User: The target is an archaeal restriction endonuclease, possibly just one domain of it: MRRTDPGERWGDVVADSDATAAEYRDRGWTAVAAHPGDVNPVADAARVDVLLPGSEFEEANALVGDAEIDAVRVYAAAGEGVEYRLVVAEDDDAAVAVCVPTYLGTDEFEVLRAAADAAGALTVRLRPLDDRDVVEIDVTDPAVFFDEPADA
The starting design is an 89-residue minibinder: SEYEFEYEVDVEELIKEKEIVIHVRAPDGGVALFPVLLEEVRGEPWVSIMLYIPDDYEPSEEILEELRKLKLELIKELNERVKEILENQ

Backbone model:
């Protein structure tokens, strides 16, 4: 076993997501920090699915479901065998942000990278547990999500 | 009809410590890890689970898919159980 406490690193990424949303709020924006229950790569579709609590899904959908997302920023971290990516989708005109922490095993991450590079895009799909609807965040330059430790 | 994964879940420890790691023994003898985090989201408990494959374990694609299904089932179960326990206190 490579690491004895892999959940502790996820908690740090989630805390960073909360802090990032708070920084947006300090600037007068409306922001949601998502708390995923599951992150699932769908390499065939160049997509990552992110399971959210229903209340957070509803808020994210209200903020960016119909919005013109004009920037996606990604903050990177890694821990033994896991790649962490905090995805921040912004609509500057509406002053809204949705912060989505994600995690992927290194092997799955590289398979997804290859698929996203071939497709020229990556989709981050948010969903609630009961599959009522989805919110999609398009990362039109996959390097923004995959490259470490780059400025997003 | 039963998956042959062996694991134990200590929900009382999860509630106390907010973090646990479930060791999941697969049918091929390998061990995967499910790190579990309990947090509070808008005043409600929320359980998240990761899937972690140790460097020395290479499960088949079928075992990986079954591990992902088990993870989703446990997320559902643990969210329900934690909410029930905390509401009865």
């Amino acid at each position: 076993m490579r690491r004895t406490d892999p959940g502790e690193r996820w908690g740090d990424v989630v805390a960073d997501s909360d802090a990032t949303a708070a920084e947006y709020r300090d600037r007068g924006w409306t922001a949601v920090a998502a708390h995923p229950g599951d992150v699932n790569p769908v390499a065939d579709a160049a997509r990552v699915d992110v399971l959210l609590p229903g209340s957070e899904f509803e808020e994210a959908n209200a903020l960016v479901g119909d919005a013109e997302i004009d920037a996606v920023r990604v903050y990177a971290a890694a821990g033994e065998g896991v790649e962490y990516r905090l995805v921040v989708a912004e609509d500057d005109d509406a002053a809204v942000a949705v912060c989505v922490p994600t995690y992927l095993g290194t092997d799955e991450f590289e398979v997804l990278r290859a698929a996203a590079d071939a497709a020229g895009a990556l989709t981050v799909r948010l969903r609630p547990l009961d599959d009522r609807d989805v919110v999609e965040i398009d990362v039109t330059d996959p390097a923004v999500f995959f490259d470490e430790p780059a400025d997003a | 009809s039963e998956y042959e994964f062996e694991y134990e879940v200590d929900v009382e420890e999860l509630i106390k410590e907010k973090e646990i790691v479930i060791h999941v023994r697969a049918p091929d003898g390998g061990v995967a890890l499910f790190p579990v985090l309990l947090e509070e989201v808008r005043g409600e408990p929320w359980v998240s689970i990761m899937l972690y494959i140790p460097d020395d374990y290479e499960p088949s694609e079928e075992i990986l898919e079954e591990l992902r299904k088990l993870k989703l089932e446990l997320i559902k179960e643990l969210n329900e159980r934690v909410k029930e326990i905390l509401e009865n206190q």
Where do they meet?

Expert: The binder's third strand pairs with the target's backbone at G37, while its second strand lies against target P6, W10 and H35. Its second helix reaches target D38, E108 and L129, and a loop meets target E59. All structures and binding outcomes here are computed predictions, with nothing measured.

User: Suppose someone swaps in E39→P, W46→Y and M50→P. Is that an upgrade for binding?

Expert: No, a predicted downgrade, with no reliable placement on the target. In the parent sequence, meaning the best design so far, third-strand W46 hydrogen-bonds to the backbone of target H35, and M50 rests on target W10, V82 and Y103. Second-strand E39 hardly engages. Prolines may disrupt both strands, though the edits' effects cannot be separated.

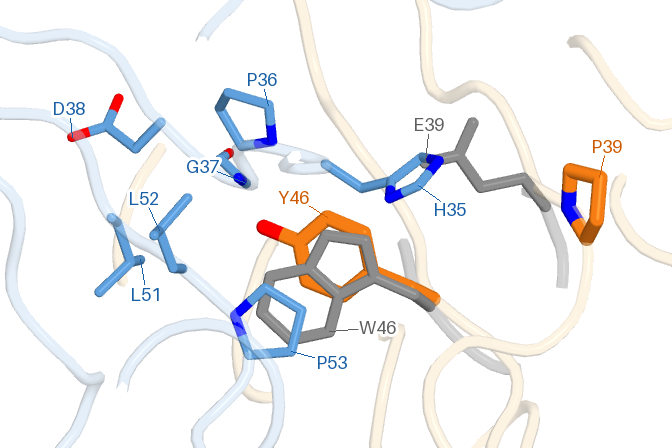
W46→Y and E39→P are overlaid on the parent's pose, old side chains gray and new ones orange, with target residues including H35, G37 and L52 in blue. The close-ups each come from a single predicted structure, whose polar contacts are dashed; the text follows the consensus of the predictions, so the two can differ.

User: Is the P35→D, V41→K, M50→L mutant an improvement or a regression?

Expert: A large regression in predicted binding, without a dependable pose. On the parent's second strand, P35 touches target P6, and V41 touches target H35 and E56. Adding charges at these packing positions may be costly, as may reshaping binder M50.

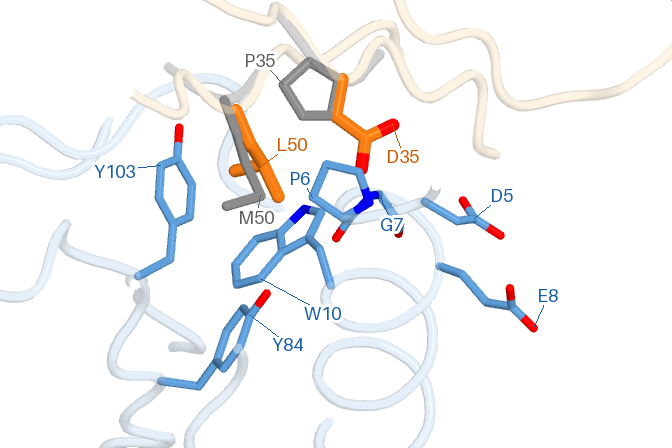
M50→L and P35→D are overlaid on the parent's pose near target P6, W10 and Y103.

User: Is weaker binding predicted for V21→N with R42→H?

Expert: No, comparable binding is expected. Binder loop residue 42 trades a salt bridge with target E59 for a hydrogen bond and packing with target E56, which may compensate. First-strand residue 21 is peripheral either way, and binder M50 loses contact with target V82.

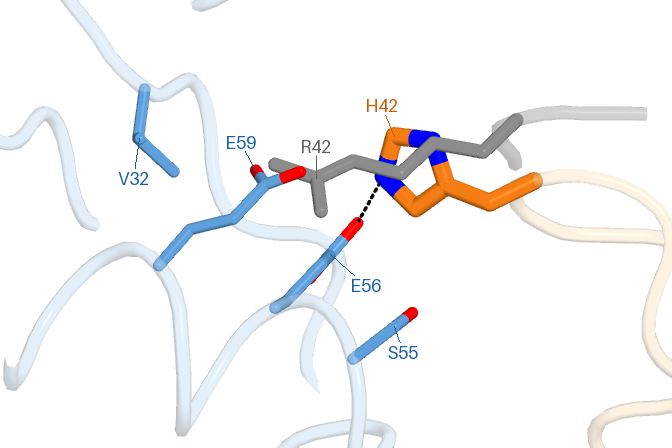
R42→H is shown with target S55, E56 and E59.

User: Is the interaction likely to be reinforced by S48→T?

Expert: No, it is predicted to stay as is. Either small side chain on the third strand sits against target G37. Elsewhere, binder K76 gains a salt bridge with target D131, while binder M50 and Y52 lose packing on target W10 and V82, respectively.

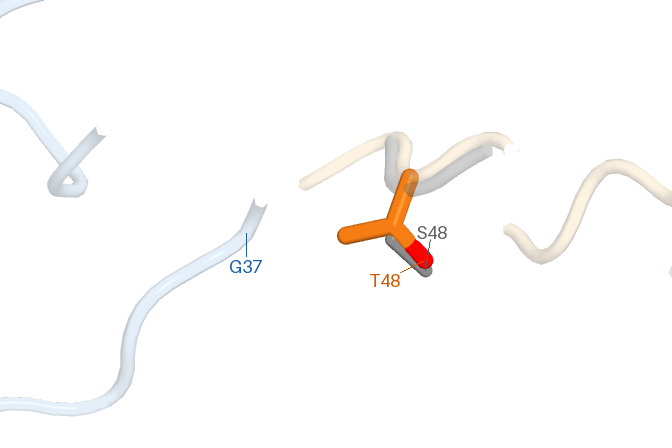
S48→T appears beside target G37, with the old binder laid onto the new pose.

User: Would swapping in E19→Y, E39→S and L72→H be an upgrade?

Expert: No, more of a wash in the predictions. First-strand residue 19, formerly marginal, now packs against and hydrogen-bonds to target D5. Binder S39 holds no lasting contact, and second-helix residue 72 still only skims the target. The added contact brings no evident net benefit.

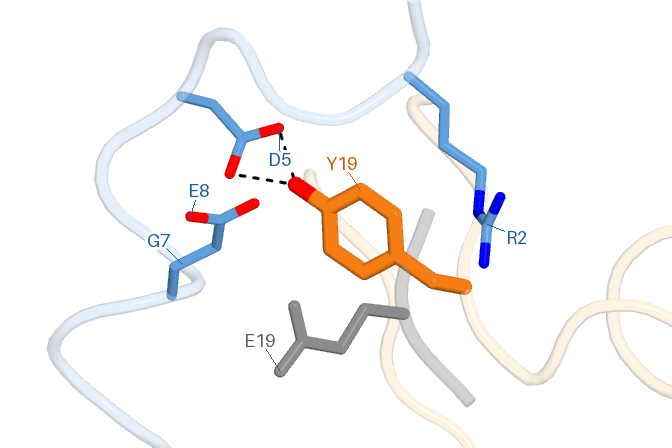
E19→Y is shown near target D5, G7 and E8.

User: Is K71→G an improvement or a regression over the parent sequence?

Expert: Neither; its modelled binding is on par. The second helix gives up a salt bridge to target D38. Meanwhile, binder M50, I75 and K76 pick up contacts with target P6, G37 and D131, respectively, possibly offsetting the loss.

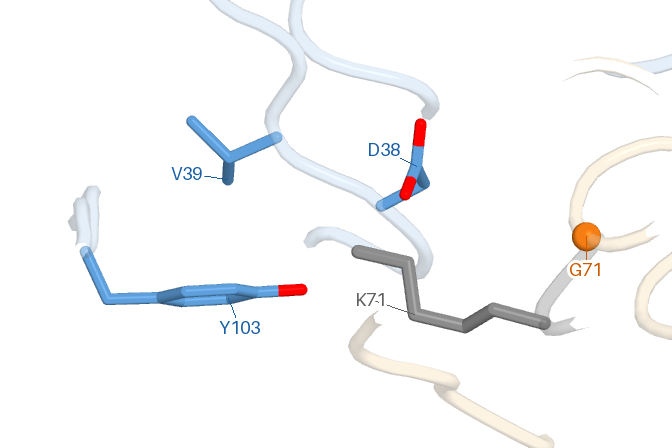
K71→G is shown with target D38, V39 and Y103.

User: Is the W46→Y, K76→R mutant expected to bind less well?

Expert: Yes, weaker binding is predicted, and its placement is uncertain. The parent's W46 spreads over target H35, P36, G37, L52 and P53, while second-helix K76 leans on target L129. The smaller tyrosine may not reproduce tryptophan's coverage and hydrogen bond, but the arginine could also contribute.

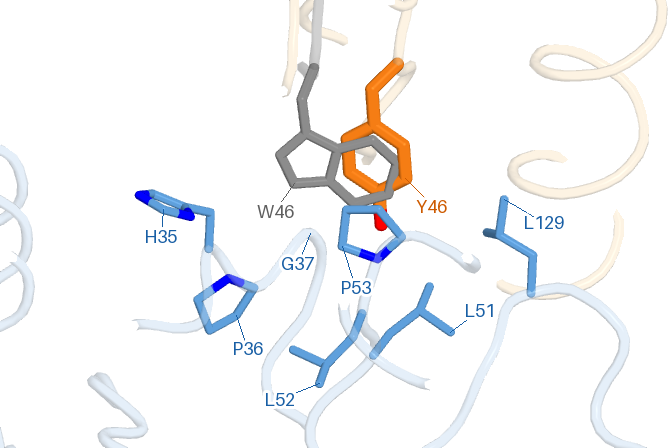
W46→Y appears among target H35, P36, G37, L52 and P53.

User: Is K71→A likely to reinforce the interaction?

Expert: No, predicted binding is about unchanged. The salt bridge to target D38 disappears again, and binder R68 gains packing against target P41. With glycine and alanine both tolerated, that bridge looks dispensable.

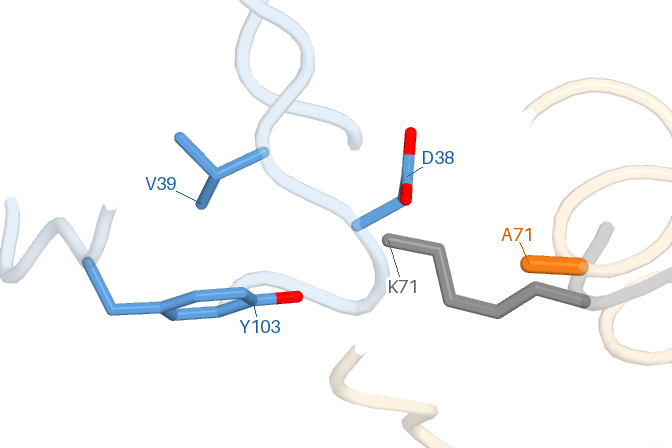
K71→A is shown with target D38, V39 and Y103.

User: Suppose W46→I, I49→F and R68→H go in together. Is that an upgrade?

Expert: No, a computed downgrade, with no trustworthy pose, so the starting design remains the parent sequence. There, third-strand I49 pairs its backbone with target G37, and second-helix R68 forms a salt bridge with target E108. Losing that charge pair or binder W46's broad ring could explain the decline, as could added bulk at 49.

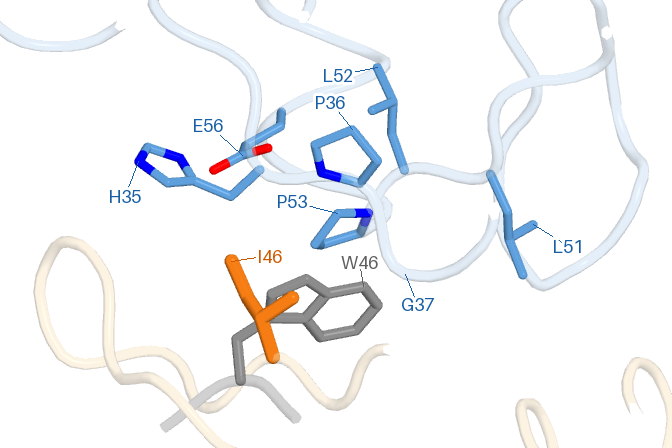
W46→I appears among target H35, G37, L52 and P53.

User: For binding, is P35→F an improvement or a regression?

Expert: A large predicted improvement, and this mutant becomes the parent sequence. Binder residue 35 still lies against target P6. Aromatic rings stack well on proline, and removing the binder's own proline may also steady its second strand. Elsewhere, binder R42, W46 and N79 gain packing on target E56, L51 and L129, respectively, while W46 and M50 lose it on target H35 and V82.

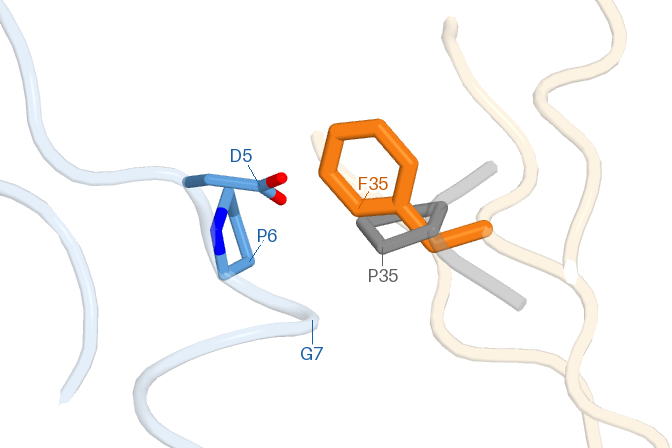
P35→F is shown with target D5, P6 and G7.

User: Is weaker binding predicted with R42→Y and S48→Y?

Expert: Yes, far weaker binding is predicted, and no convincing pose emerges. The parent's R42 pairs with target E59, which tyrosine cannot do by charge. Binder S48 sits against target G37 beside the paired backbones, where a bulky ring plausibly has no room. Neither edit is isolated here.

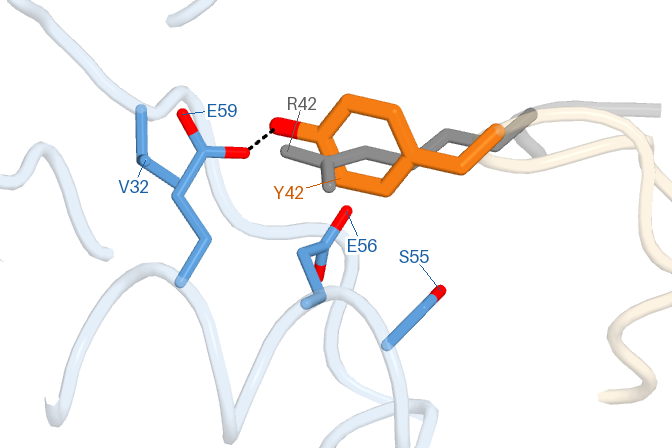
R42→Y is shown near target S55, E56 and E59.

User: Are L37→F and L72→K likely to reinforce the interaction?

Expert: Yes, it is predicted to be reinforced, and both edits carry forward. Second-strand L37 only grazes target W10, whereas F37 settles against target G7 and W10. Binder residue 72 stays marginal, so the ring is the likelier contributor. Binder F35 also reaches target G7, M50 regains target V82, and Y52 hydrogen-bonds to the backbone of target E80.

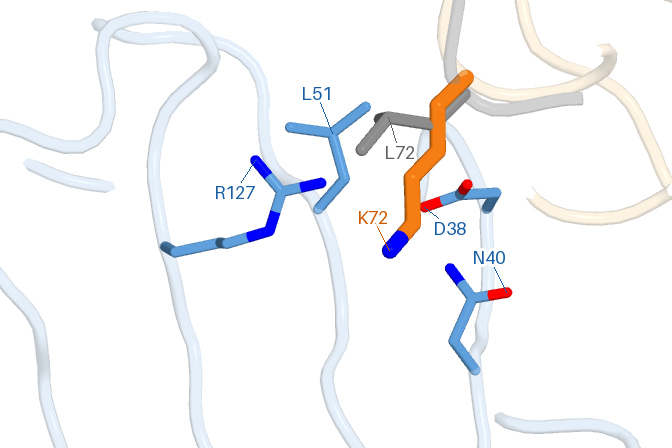
L72→K is shown near target D38, N40 and L51.

User: Would E39→Y, K71→A and K72→L make an upgrade?

Expert: Yes, a predicted upgrade, giving the next parent sequence. Binder E39 merely brushes target H35, but Y39 covers target V14 and H35, and W46 regains packing on that histidine. Binder A71 gives up the lysine's bonds to target D38, V39 and N40, while the restored L72 makes only light contact. Extending the aromatic row along the second strand may be what helps, though the edits come together.

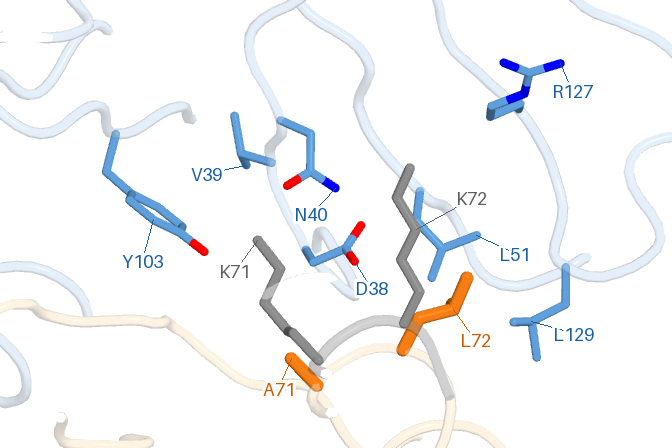
K71→A and K72→L appear near target D38, V39, N40 and L51.

User: Is I49→K with L64→V an improvement or a regression?

Expert: A regression in modelled binding. Binder K49 keeps the backbone pairing with target G37 and adds a salt bridge to target D38 and a hydrogen bond to target Y103. However, binder I75 loses its packing on target D38 and L51. Second-helix residue 64 remains at the fringe near target E108. The new polar bonds may not repay the disturbed packing.

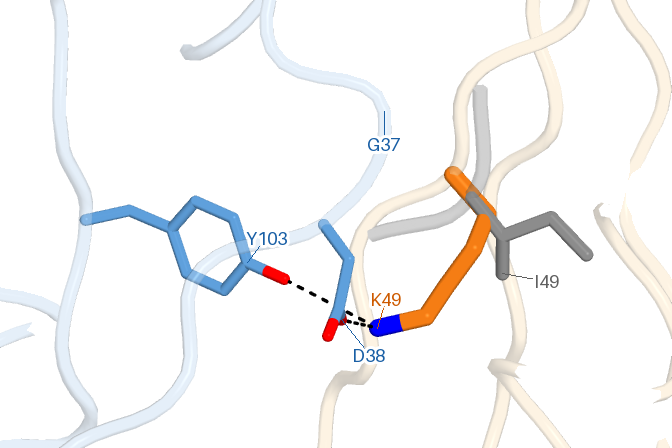
I49→K is shown with target G37, D38 and Y103.

User: Is the R42→K, L72→H mutant expected to bind less well than the parent sequence?

Expert: No, comparable binding is expected. Lysine preserves the loop's contact with target S55 and its salt bridge to target E59. Binder H72 adds a hydrogen bond to target D38 and packing on target L51, and binder L64 meets target E108, without a clear gain. The parent sequence stays.

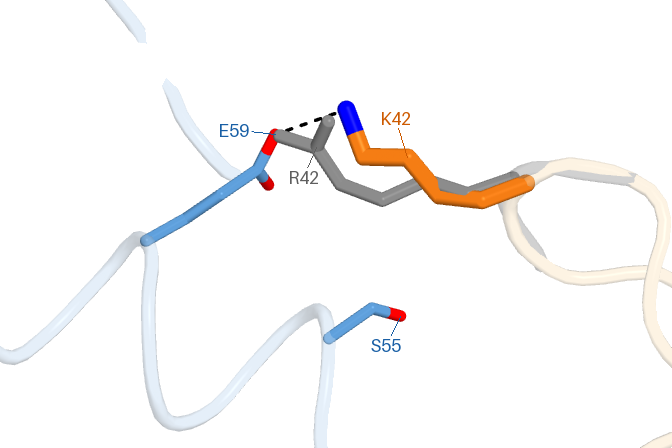
R42→K is shown with target S55 and E59.

User: Is the interaction likely to be reinforced by F37→W and M50→F?

Expert: No, the prediction is that it is undermined. Binder residue 37 still meets target G7 and W10, and residue 50 still meets target P6, W10, V82 and Y103. The contacts do not explain the decline; perhaps the bulkier side chains fit less comfortably.

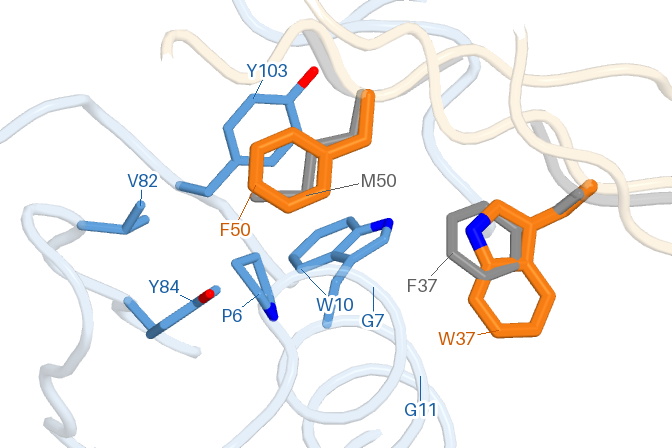
M50→F and F37→W appear among target P6, G7, W10, V82 and Y103.

User: Suppose someone swaps in R68→Q and I75→M. Is that an upgrade?

Expert: No, a predicted downgrade. Binder R68 hydrogen-bonds to target N40, lies on target P41 and pairs with target E108; glutamine scarcely reaches them. On the same helix, M75 keeps target L51 and exchanges target D38 for G37 and L129. Binder R42, S48 and L64 gain contacts too, but losing the long, charged arginine may outweigh these.

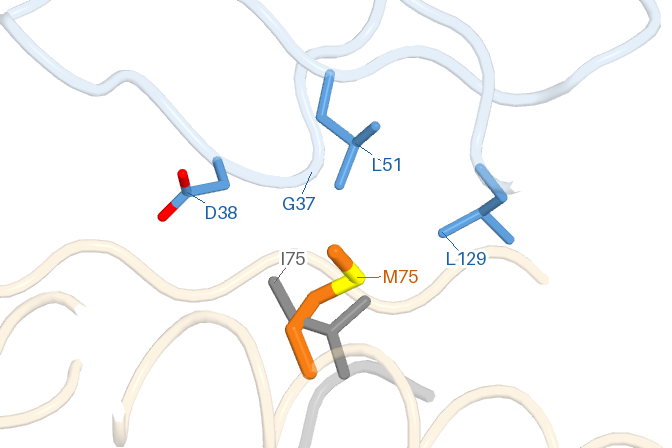
I75→M is shown with target G37, D38, L51 and L129.

User: Is R42→N an improvement or a regression?

Expert: Neither; computed binding is on par, and the parent sequence is kept. Asparagine still touches target S55 and replaces the salt bridge with hydrogen bonds to target S55 and E59, suggesting that this loop can manage without a positive charge.

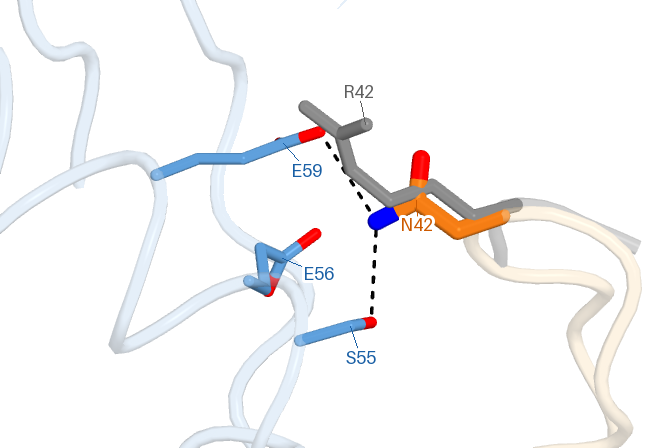
R42→N is shown with target S55, E56 and E59.

User: Which design comes out best overall?

Expert: The one carrying P35→F, L37→F, E39→Y and K71→A, with leucine back at 72. Its interface is confidently modelled, and its predicted binding is far better than the starting design's.
Its sequence is: SEYEFEYEVDVEELIKEKEIVIHVRAPDGGVALFFVFLYEVRGEPWVSIMLYIPDDYEPSEEILEELRKLALELIKELNERVKEILENQ

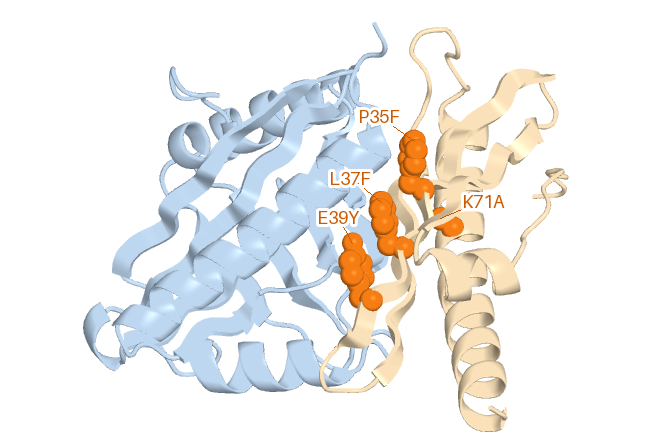
The whole final complex shows the target in pale blue and the binder in pale orange, with side chains that differ from the start as orange spheres.

User: What does this target want from a binder?

Expert: The predictions favor aromatic side chains along the binder's second strand: F35 on target P6 and G7, F37 on target G7 and W10, and Y39 on target V14 and H35. Only F35's benefit is shown in isolation.

On the third strand, they favor keeping the broad W46 against target H35 and L51 through P53, a small residue at 48, I49 paired with target G37, and flexible M50 in the hydrophobic patch around target W10 and Y103, with binder Y52 alongside. On the second helix, they favor positively charged R68 facing target E108 and hydrophobic I75 against target L51. Binder position 42 tolerates several polar residues, and 71 needs no salt bridge.

The changes to avoid, all inferred from combined edits, are new strand prolines, smaller replacements for W46, charges at binder positions 35, 41 or 49, a large ring at 48, further bulk at 37 and 50, and loss of R68. Overall, the predictions favor well-fitted packing around the paired strands over additional polar bonds.